# Substitutions in an antibody Fv directed at translation initiation factor 1A

The starting Fv covered a mostly helical surface near the C-terminus of translation initiation factor 1A from Thermoprotei, where charged and polar side chains surround a few hydrophobic ones. All structures and effects on binding described here were predicted by computation, and none was measured.

Target: MSKKEEGSRNEFPRPDESSVVCVVEKILGGDHFIAKCSDGKKRLTRIPGRLRRKMWIKERDVVLVAPWDMQSDTKADLLYKYSNNEVRKLVQEKLIPPELLEGA

Starting Fv: VH: QVQLVQSGAEVKKPGASVKVSCKASGYTFTSYLIHWVRQAPGQGLEWMGWINPYNLNTNYAQKVQGRVTMTADTSTSTAYMDLRSLRSDDTAVYYCARQDPDDGIVVWGQGTTVTVSS VL: DIVMTQTPLSLSVTPGQPASISCKSSQSVLLRNEFDWLYWYLQKPGQPPQLLIYEAPNRFSGVPDRFSGSGSGTDFTLKISRVEAEDVGIYYCMQDLYEPVTFGQGTKVEIK

Here is the predicted structure of the unmutated complex.
């Protein structure tokens, strides 16, 4: 039996009106990568300096990004990198289609 | 205790509609997807679709697309499946079932028999 | 659509003997090389289906340890180490990674 309470939704970030789930399609060296996003858009995504020291971004990683206010269809900042178990939960919750993960 | 209780058996003529209810209790209704699955007499299980009671999004199997509507009433914790333009091959037991986050589809209603005959 | 093919479709088993059911999917149900979205259900006569095994090898809470699941990707097996009278019914495999959610045809298990 799963838990009765809603606590599982608070363990990792989910997409909202200002963020979208994407797959890393191509690393461009240094602090940028191309993201293929669940909204059908590809974005040049910046890795903020605070995250570069903490994580390695690889092709096929699943990430949460924040589209920029300007050029929101093409530019984003990295917010979070998901573990595989977190990706499983995103699919279970219907927040991303599994087909997004196949093309990366 | 988590429970799904469905409405009673229905007998319908071809071309009619049926609306099956699924009342949930013992949990937060809006936190879990509800699936609908049917089983024709002597046959296997056939998925019909799901509804997310939180945002009311649905997804329907292609076989019933255009004839089915799934809804939810959060004030009564009740999901509904409305199947229109009934045919004799819609004769089946219809189940609602709740999807659990870690274990898949776990809790099933008792089933509702719908008989379509001329 | 992912087709789930079970074999055999019917089994007649002497009580206390083992049983084995195969389920093959037409496409892989393995997510990110880690999670198989493959489930086994038992439907006893006159009852709705009940979950036995989730995500390929995992027994659901309260399911006896004589039930075991194995396999990955496209080939899966449910084993019952010692069939008991209460195990009679129709066994279904199911995948819910890709929509539409699909079930195998069912395997009817009877006591002979």

Residues are numbered sequentially along each chain, and Fv residues are marked heavy or light. Each design was made from, and compared with, the incumbent, the best design up to that point.

## 1. Light R32->Q and L97->W

Light R32->Q with light L97->W made the Fv far less likely to bind, by the model. The arginine had hydrogen-bonded to target N84 and the R60 backbone and rested against N84 and V87, while the leucine lay on target P98. The variant could not be placed reliably, and the two effects could not be separated.

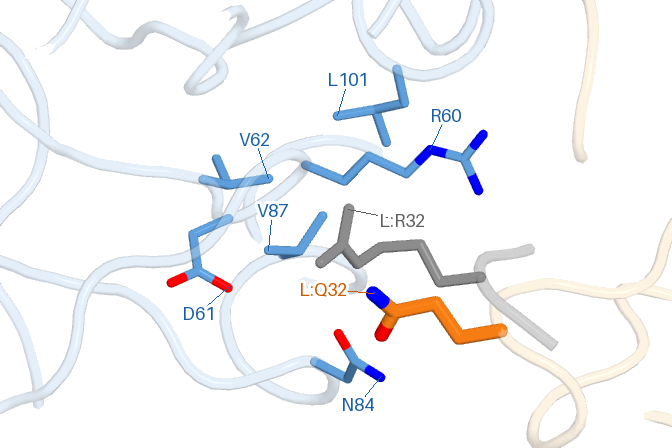
Light R32->Q overlaid on the incumbent's pose, with the old side chain gray, the new one orange and target R60, N84, V87 and neighbours blue. Only one of the repeated predictions is pictured each time, with dashes for its possible hydrogen bonds; the text follows the consensus of the predictions, so the two can differ.

## 2. Heavy L33->V

With heavy L33->V, predicted binding became less likely. Valine kept the contact with target K94 and added E93, but heavy Q99 lost its hydrogen bond to the target Q92 backbone, and light R32 left target V87. These indirect losses may have outweighed the local gain.

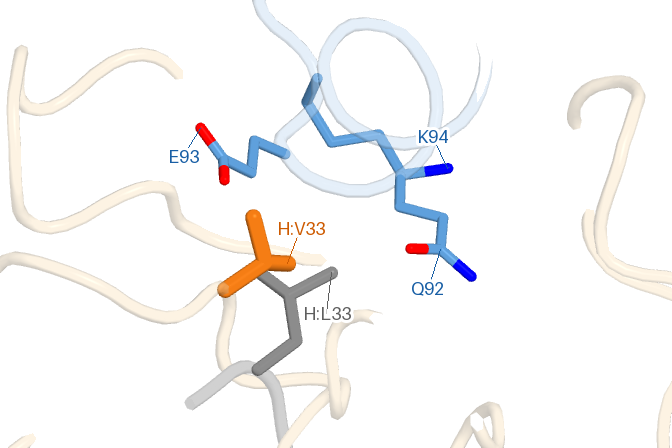
Heavy L33->V beside target Q92, E93 and K94.

## 3. Heavy P101->T and light E55->R

Combining heavy P101->T with light E55->R sharply lowered the modelled likelihood of binding. The proline backbone had hydrogen-bonded to target Q92, and the glutamate had formed a salt bridge with target R88. No dependable pose emerged. Repulsion between arginines was a plausible cause, as was loosening of heavy CDR3 without its proline.

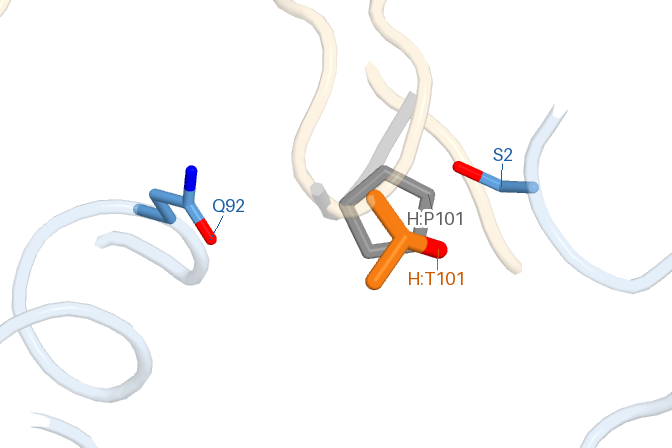
Heavy P101->T overlaid on the incumbent's pose, with target S2 and Q92.

## 4. Heavy W50->Q and D103->H

The design carrying heavy W50->Q and D103->H was far less likely to bind, by the model, and its placement was uncertain. The tryptophan had lain against target K94, whereas the aspartate had no consistent contact. Loss of aromatic support for the lysine was the simpler explanation, though it was not isolated.

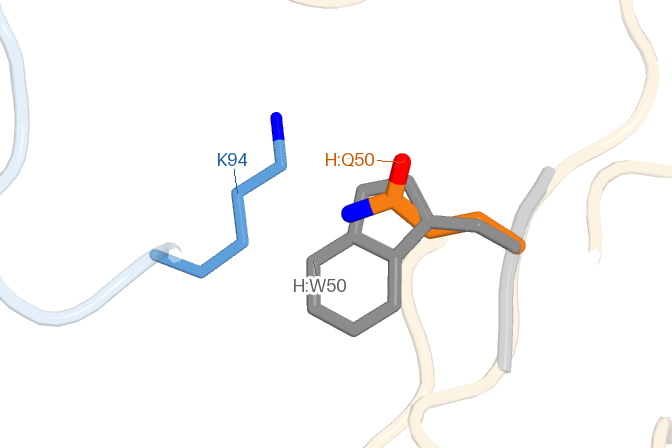
Heavy W50->Q overlaid on the incumbent's pose, with target K94.

## 5. Light Y98->P

Light Y98->P left the Fv much less likely to bind in the prediction. The tyrosine had covered target P98, E99 and E102 and hydrogen-bonded to E102. Proline lacks both the aromatic ring and the hydroxyl, and may also have distorted light CDR3; the model found no reliable arrangement.

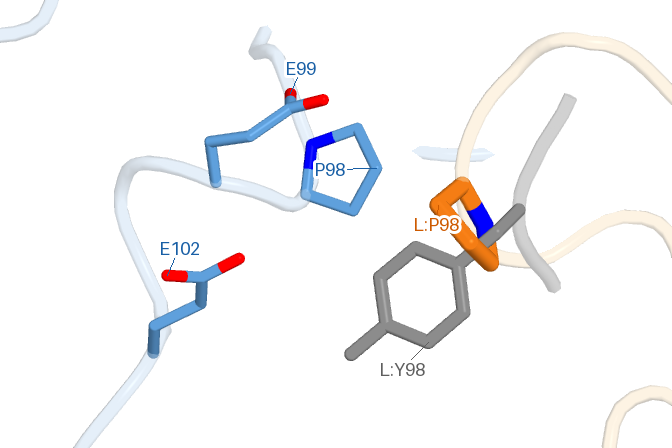
Light Y98->P with target P98, E99 and E102.

## 6. Heavy L33->V and D103->Y, light D96->N

Heavy L33->V, heavy D103->Y and light D96->N together made binding more likely, by the model, and this design became the incumbent. The valine stayed on target K94, the asparagine grazed that lysine, and heavy position 103 still had no steady partner. The pose shifted: heavy N52 gained a hydrogen bond to the target E93 backbone and heavy Q99 to target Q92, while heavy P101 exchanged its bond to target Q92 for packing against E93. Because the valine alone had been unfavorable, the gain presumably required one or both accompanying substitutions.

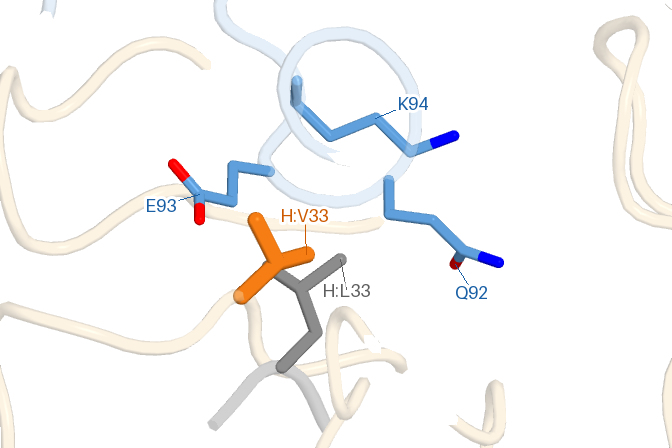
Heavy L33->V with target Q92, E93 and K94.

## 7. Light R32->E and E99->Q

Light R32->E plus light E99->Q reduced the predicted likelihood of binding. Light position 32 gave up target R60, N84 and V87 for L101, and the salt bridge from light position 99 to target K94 dwindled to a marginal contact. New heavy-chain hydrogen bonds to the target backbone at P15 and R88 apparently did not compensate.

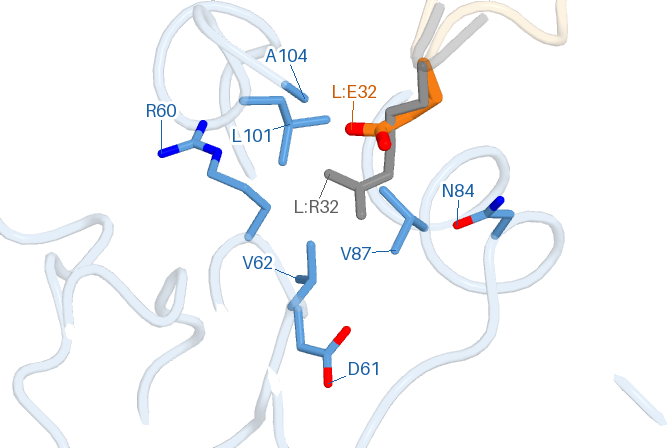
Light R32->E among target residues including R60, N84, V87 and L101.

## 8. Light W37->F

After light W37->F, the Fv was more likely to bind, by the model, and the substitution was kept. Phenylalanine met target R88, V91 and Q92, as tryptophan had. Heavy Q99 gained packing against target Q92, while light Y98 lost packing against target E102. The smaller ring may have fitted the helix more comfortably.

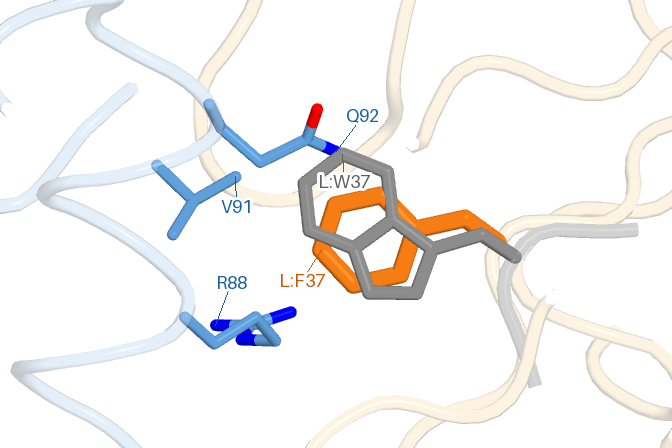
Light W37->F against target R88, V91 and Q92.

## 9. Heavy Q99->L and P101->W, light R32->I

Heavy Q99->L, heavy P101->W and light R32->I yielded a design predicted to be far less likely to bind. On the target, the glutamine had engaged Q92, the proline K89 and E93, and the arginine R60, N84 and V87. Added bulk or lost hydrogen bonds could have been responsible, but no trustworthy pose was available to distinguish them.

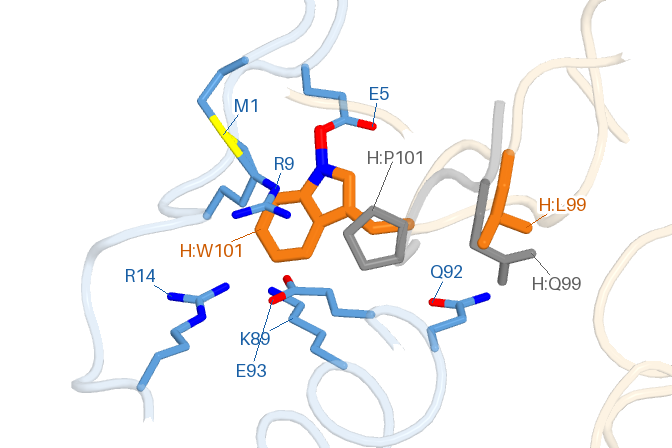
Heavy P101->W and Q99->L with target residues including K89, Q92 and E93.

## 10. Heavy Q99->D and light S61->W

With heavy Q99->D and light S61->W, the computed likelihood of binding fell steeply. Aspartate scarcely reached target Q92, which glutamine had both hydrogen-bonded to and packed against. Light position 61 had no steady contact before or after, suggesting that the short, charged aspartate was the main liability.

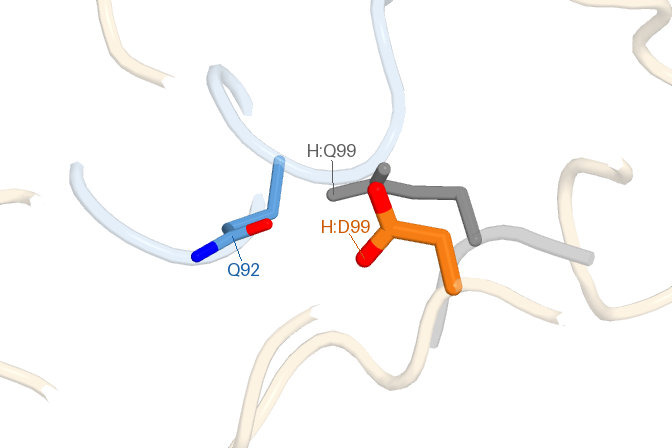
Heavy Q99->D beside target Q92.

## 11. Heavy Q99->L

Heavy Q99->L alone left the Fv about as likely to bind, by the model, and was not retained. Leucine preserved the packing against target Q92, and light N96 supplied a hydrogen bond to that residue instead. Filling this space thus seemed sufficient, and the decline in design 9 probably involved its other substitutions.

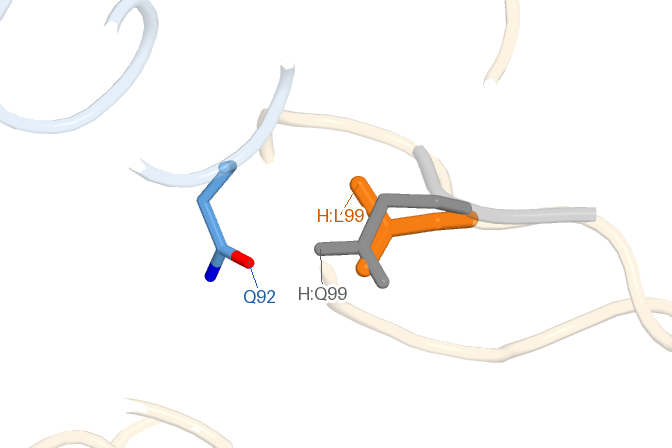
Heavy Q99->L beside target Q92.

## 12. Heavy Y32->H, W50->Y and N55->M

Heavy Y32->H, W50->Y and N55->M made little difference to predicted binding, so the incumbent stood. Heavy position 32 lost its hydrogen bond to target R9, and heavy position 55 its faint contact with target L95. Heavy Y50 still lay on target K94, consistent with another aromatic ring serving there. New contacts, from heavy V33 to target E93 and light N96 to target K94, may have offset the losses.

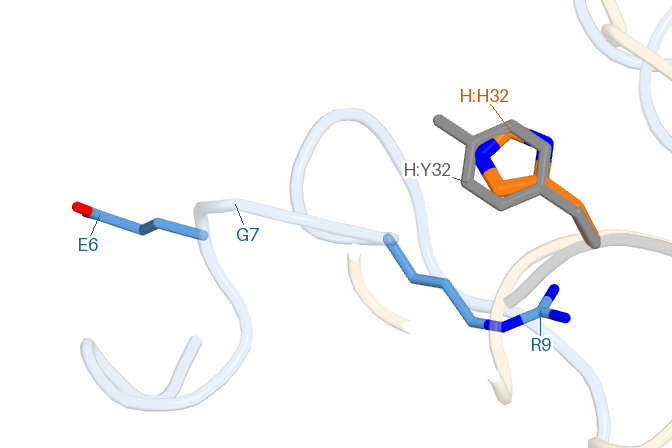
Heavy Y32->H near target E6, G7 and R9.

## 13. Heavy V106->D and light E99->D

Pairing heavy V106->D with light E99->D raised the modelled likelihood of binding, and both were carried forward. Light D99 retained the salt bridge to target K94, while heavy position 106 had no regular contact in either form. Heavy V33 gained target E93, but some contacts with target N84, R88 and Q92 lapsed. The contacts did not explain the improvement.

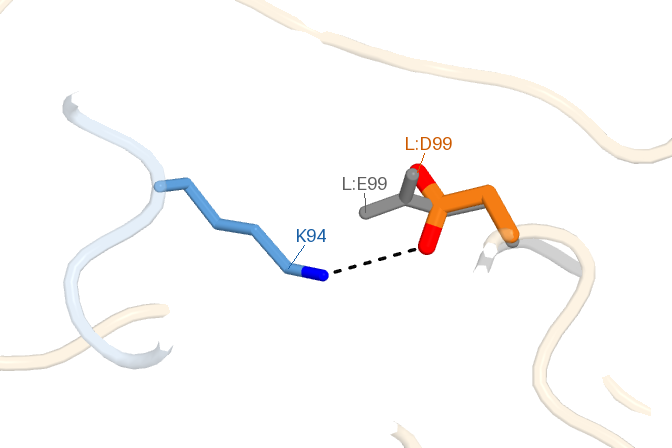
Light E99->D with target K94.

## 14. Heavy Y27->R, light F35->A and L97->W

The Fv bearing heavy Y27->R, light F35->A and light L97->W was less likely to bind, by the model. The tyrosine's packing against target E6 disappeared, and alanine only brushed target R88 where phenylalanine had spanned N84, N85 and R88. Light R32 also lost its hydrogen bond to target N84. Tryptophan reached target V91 as well as P98, apparently too little to repay the lost aromatic contacts.

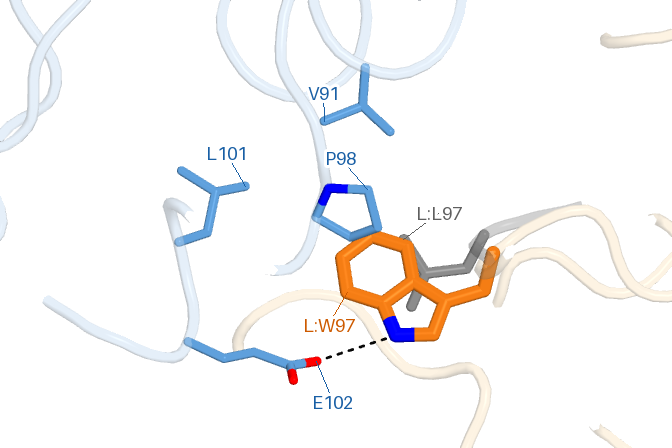
Light L97->W with target V91, P98, L101 and E102.

## 15. Light D99->G

Light D99->G made binding less likely in the prediction. The salt bridge to target K94 vanished and glycine formed no lasting contact, which supported a role for an acidic side chain here.

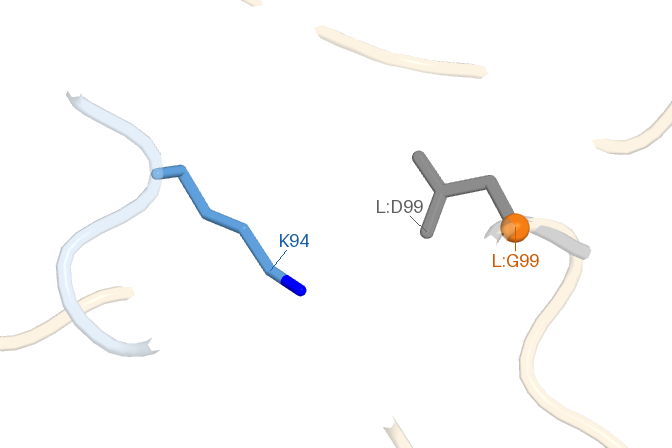
Light D99->G with target K94.

## 16. Heavy T28->I and R98->K

With heavy T28->I and R98->K, the predicted likelihood of binding was essentially unchanged, and neither was kept. The threonine's backbone hydrogen bond and the arginine's salt bridge, both to target E6, were lost, while heavy S31 gained packing against target G7. This tolerance suggested that these bonds to the target's N-terminal loop contributed little.

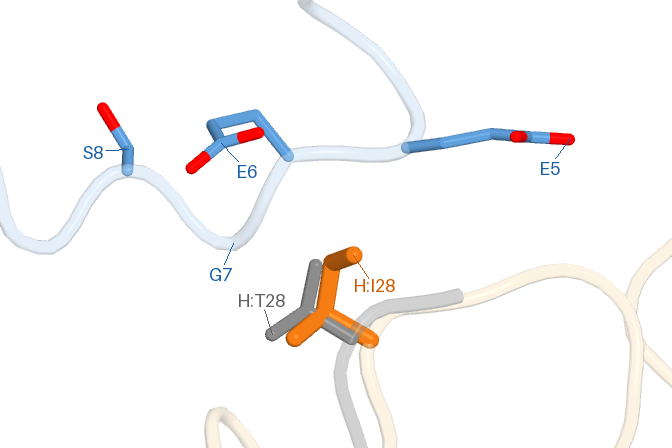
Heavy T28->I near target E5, E6, G7 and S8.

## Final design and target preferences

Design 13 was the best overall and, by the model, far more likely to bind than the starting Fv, with a confidently predicted interface. It carried heavy L33->V, D103->Y and V106->D, and light W37->F, D96->N and E99->D.

Final Fv: VH: QVQLVQSGAEVKKPGASVKVSCKASGYTFTSYVIHWVRQAPGQGLEWMGWINPYNLNTNYAQKVQGRVTMTADTSTSTAYMDLRSLRSDDTAVYYCARQDPDYGIDVWGQGTTVTVSS VL: DIVMTQTPLSLSVTPGQPASISCKSSQSVLLRNEFDFLYWYLQKPGQPPQLLIYEAPNRFSGVPDRFSGSGSGTDFTLKISRVEAEDVGIYYCMQNLYDPVTFGQGTKVEIK

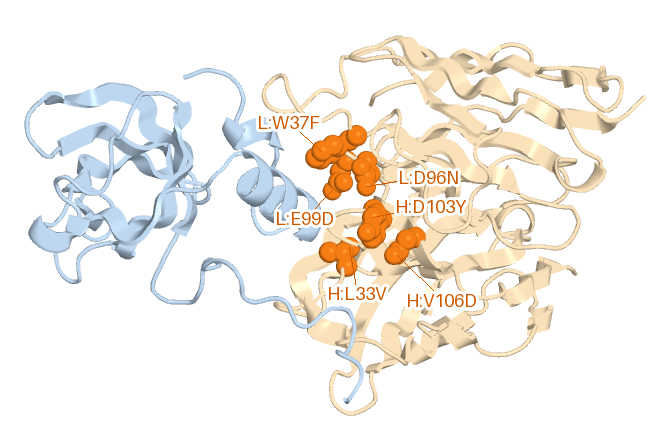
The final complex, with the target pale blue, the Fv pale orange and side chains that differ from the start as orange spheres.

The predictions favored aromatic packing along the target's helical surface, bordered by complementary charges. Single substitutions gave the clearest evidence: phenylalanine over tryptophan at light 37, against target R88, V91 and Q92; tyrosine over proline at light 98, against target P98, E99 and E102; and an acid at light 99, facing target K94. At heavy 99, either glutamine or leucine served against target Q92.

Combined substitutions pointed more tentatively to keeping light R32 and F35 near target N84, light E55 opposite target R88, heavy P101 against target K89 and E93, and an aromatic ring at heavy 50 beside target K94. The predictions disfavored designs that reversed those charges, removed those rings or placed aspartate at heavy 99, whereas several polar contacts with the target's N-terminal loop appeared dispensable.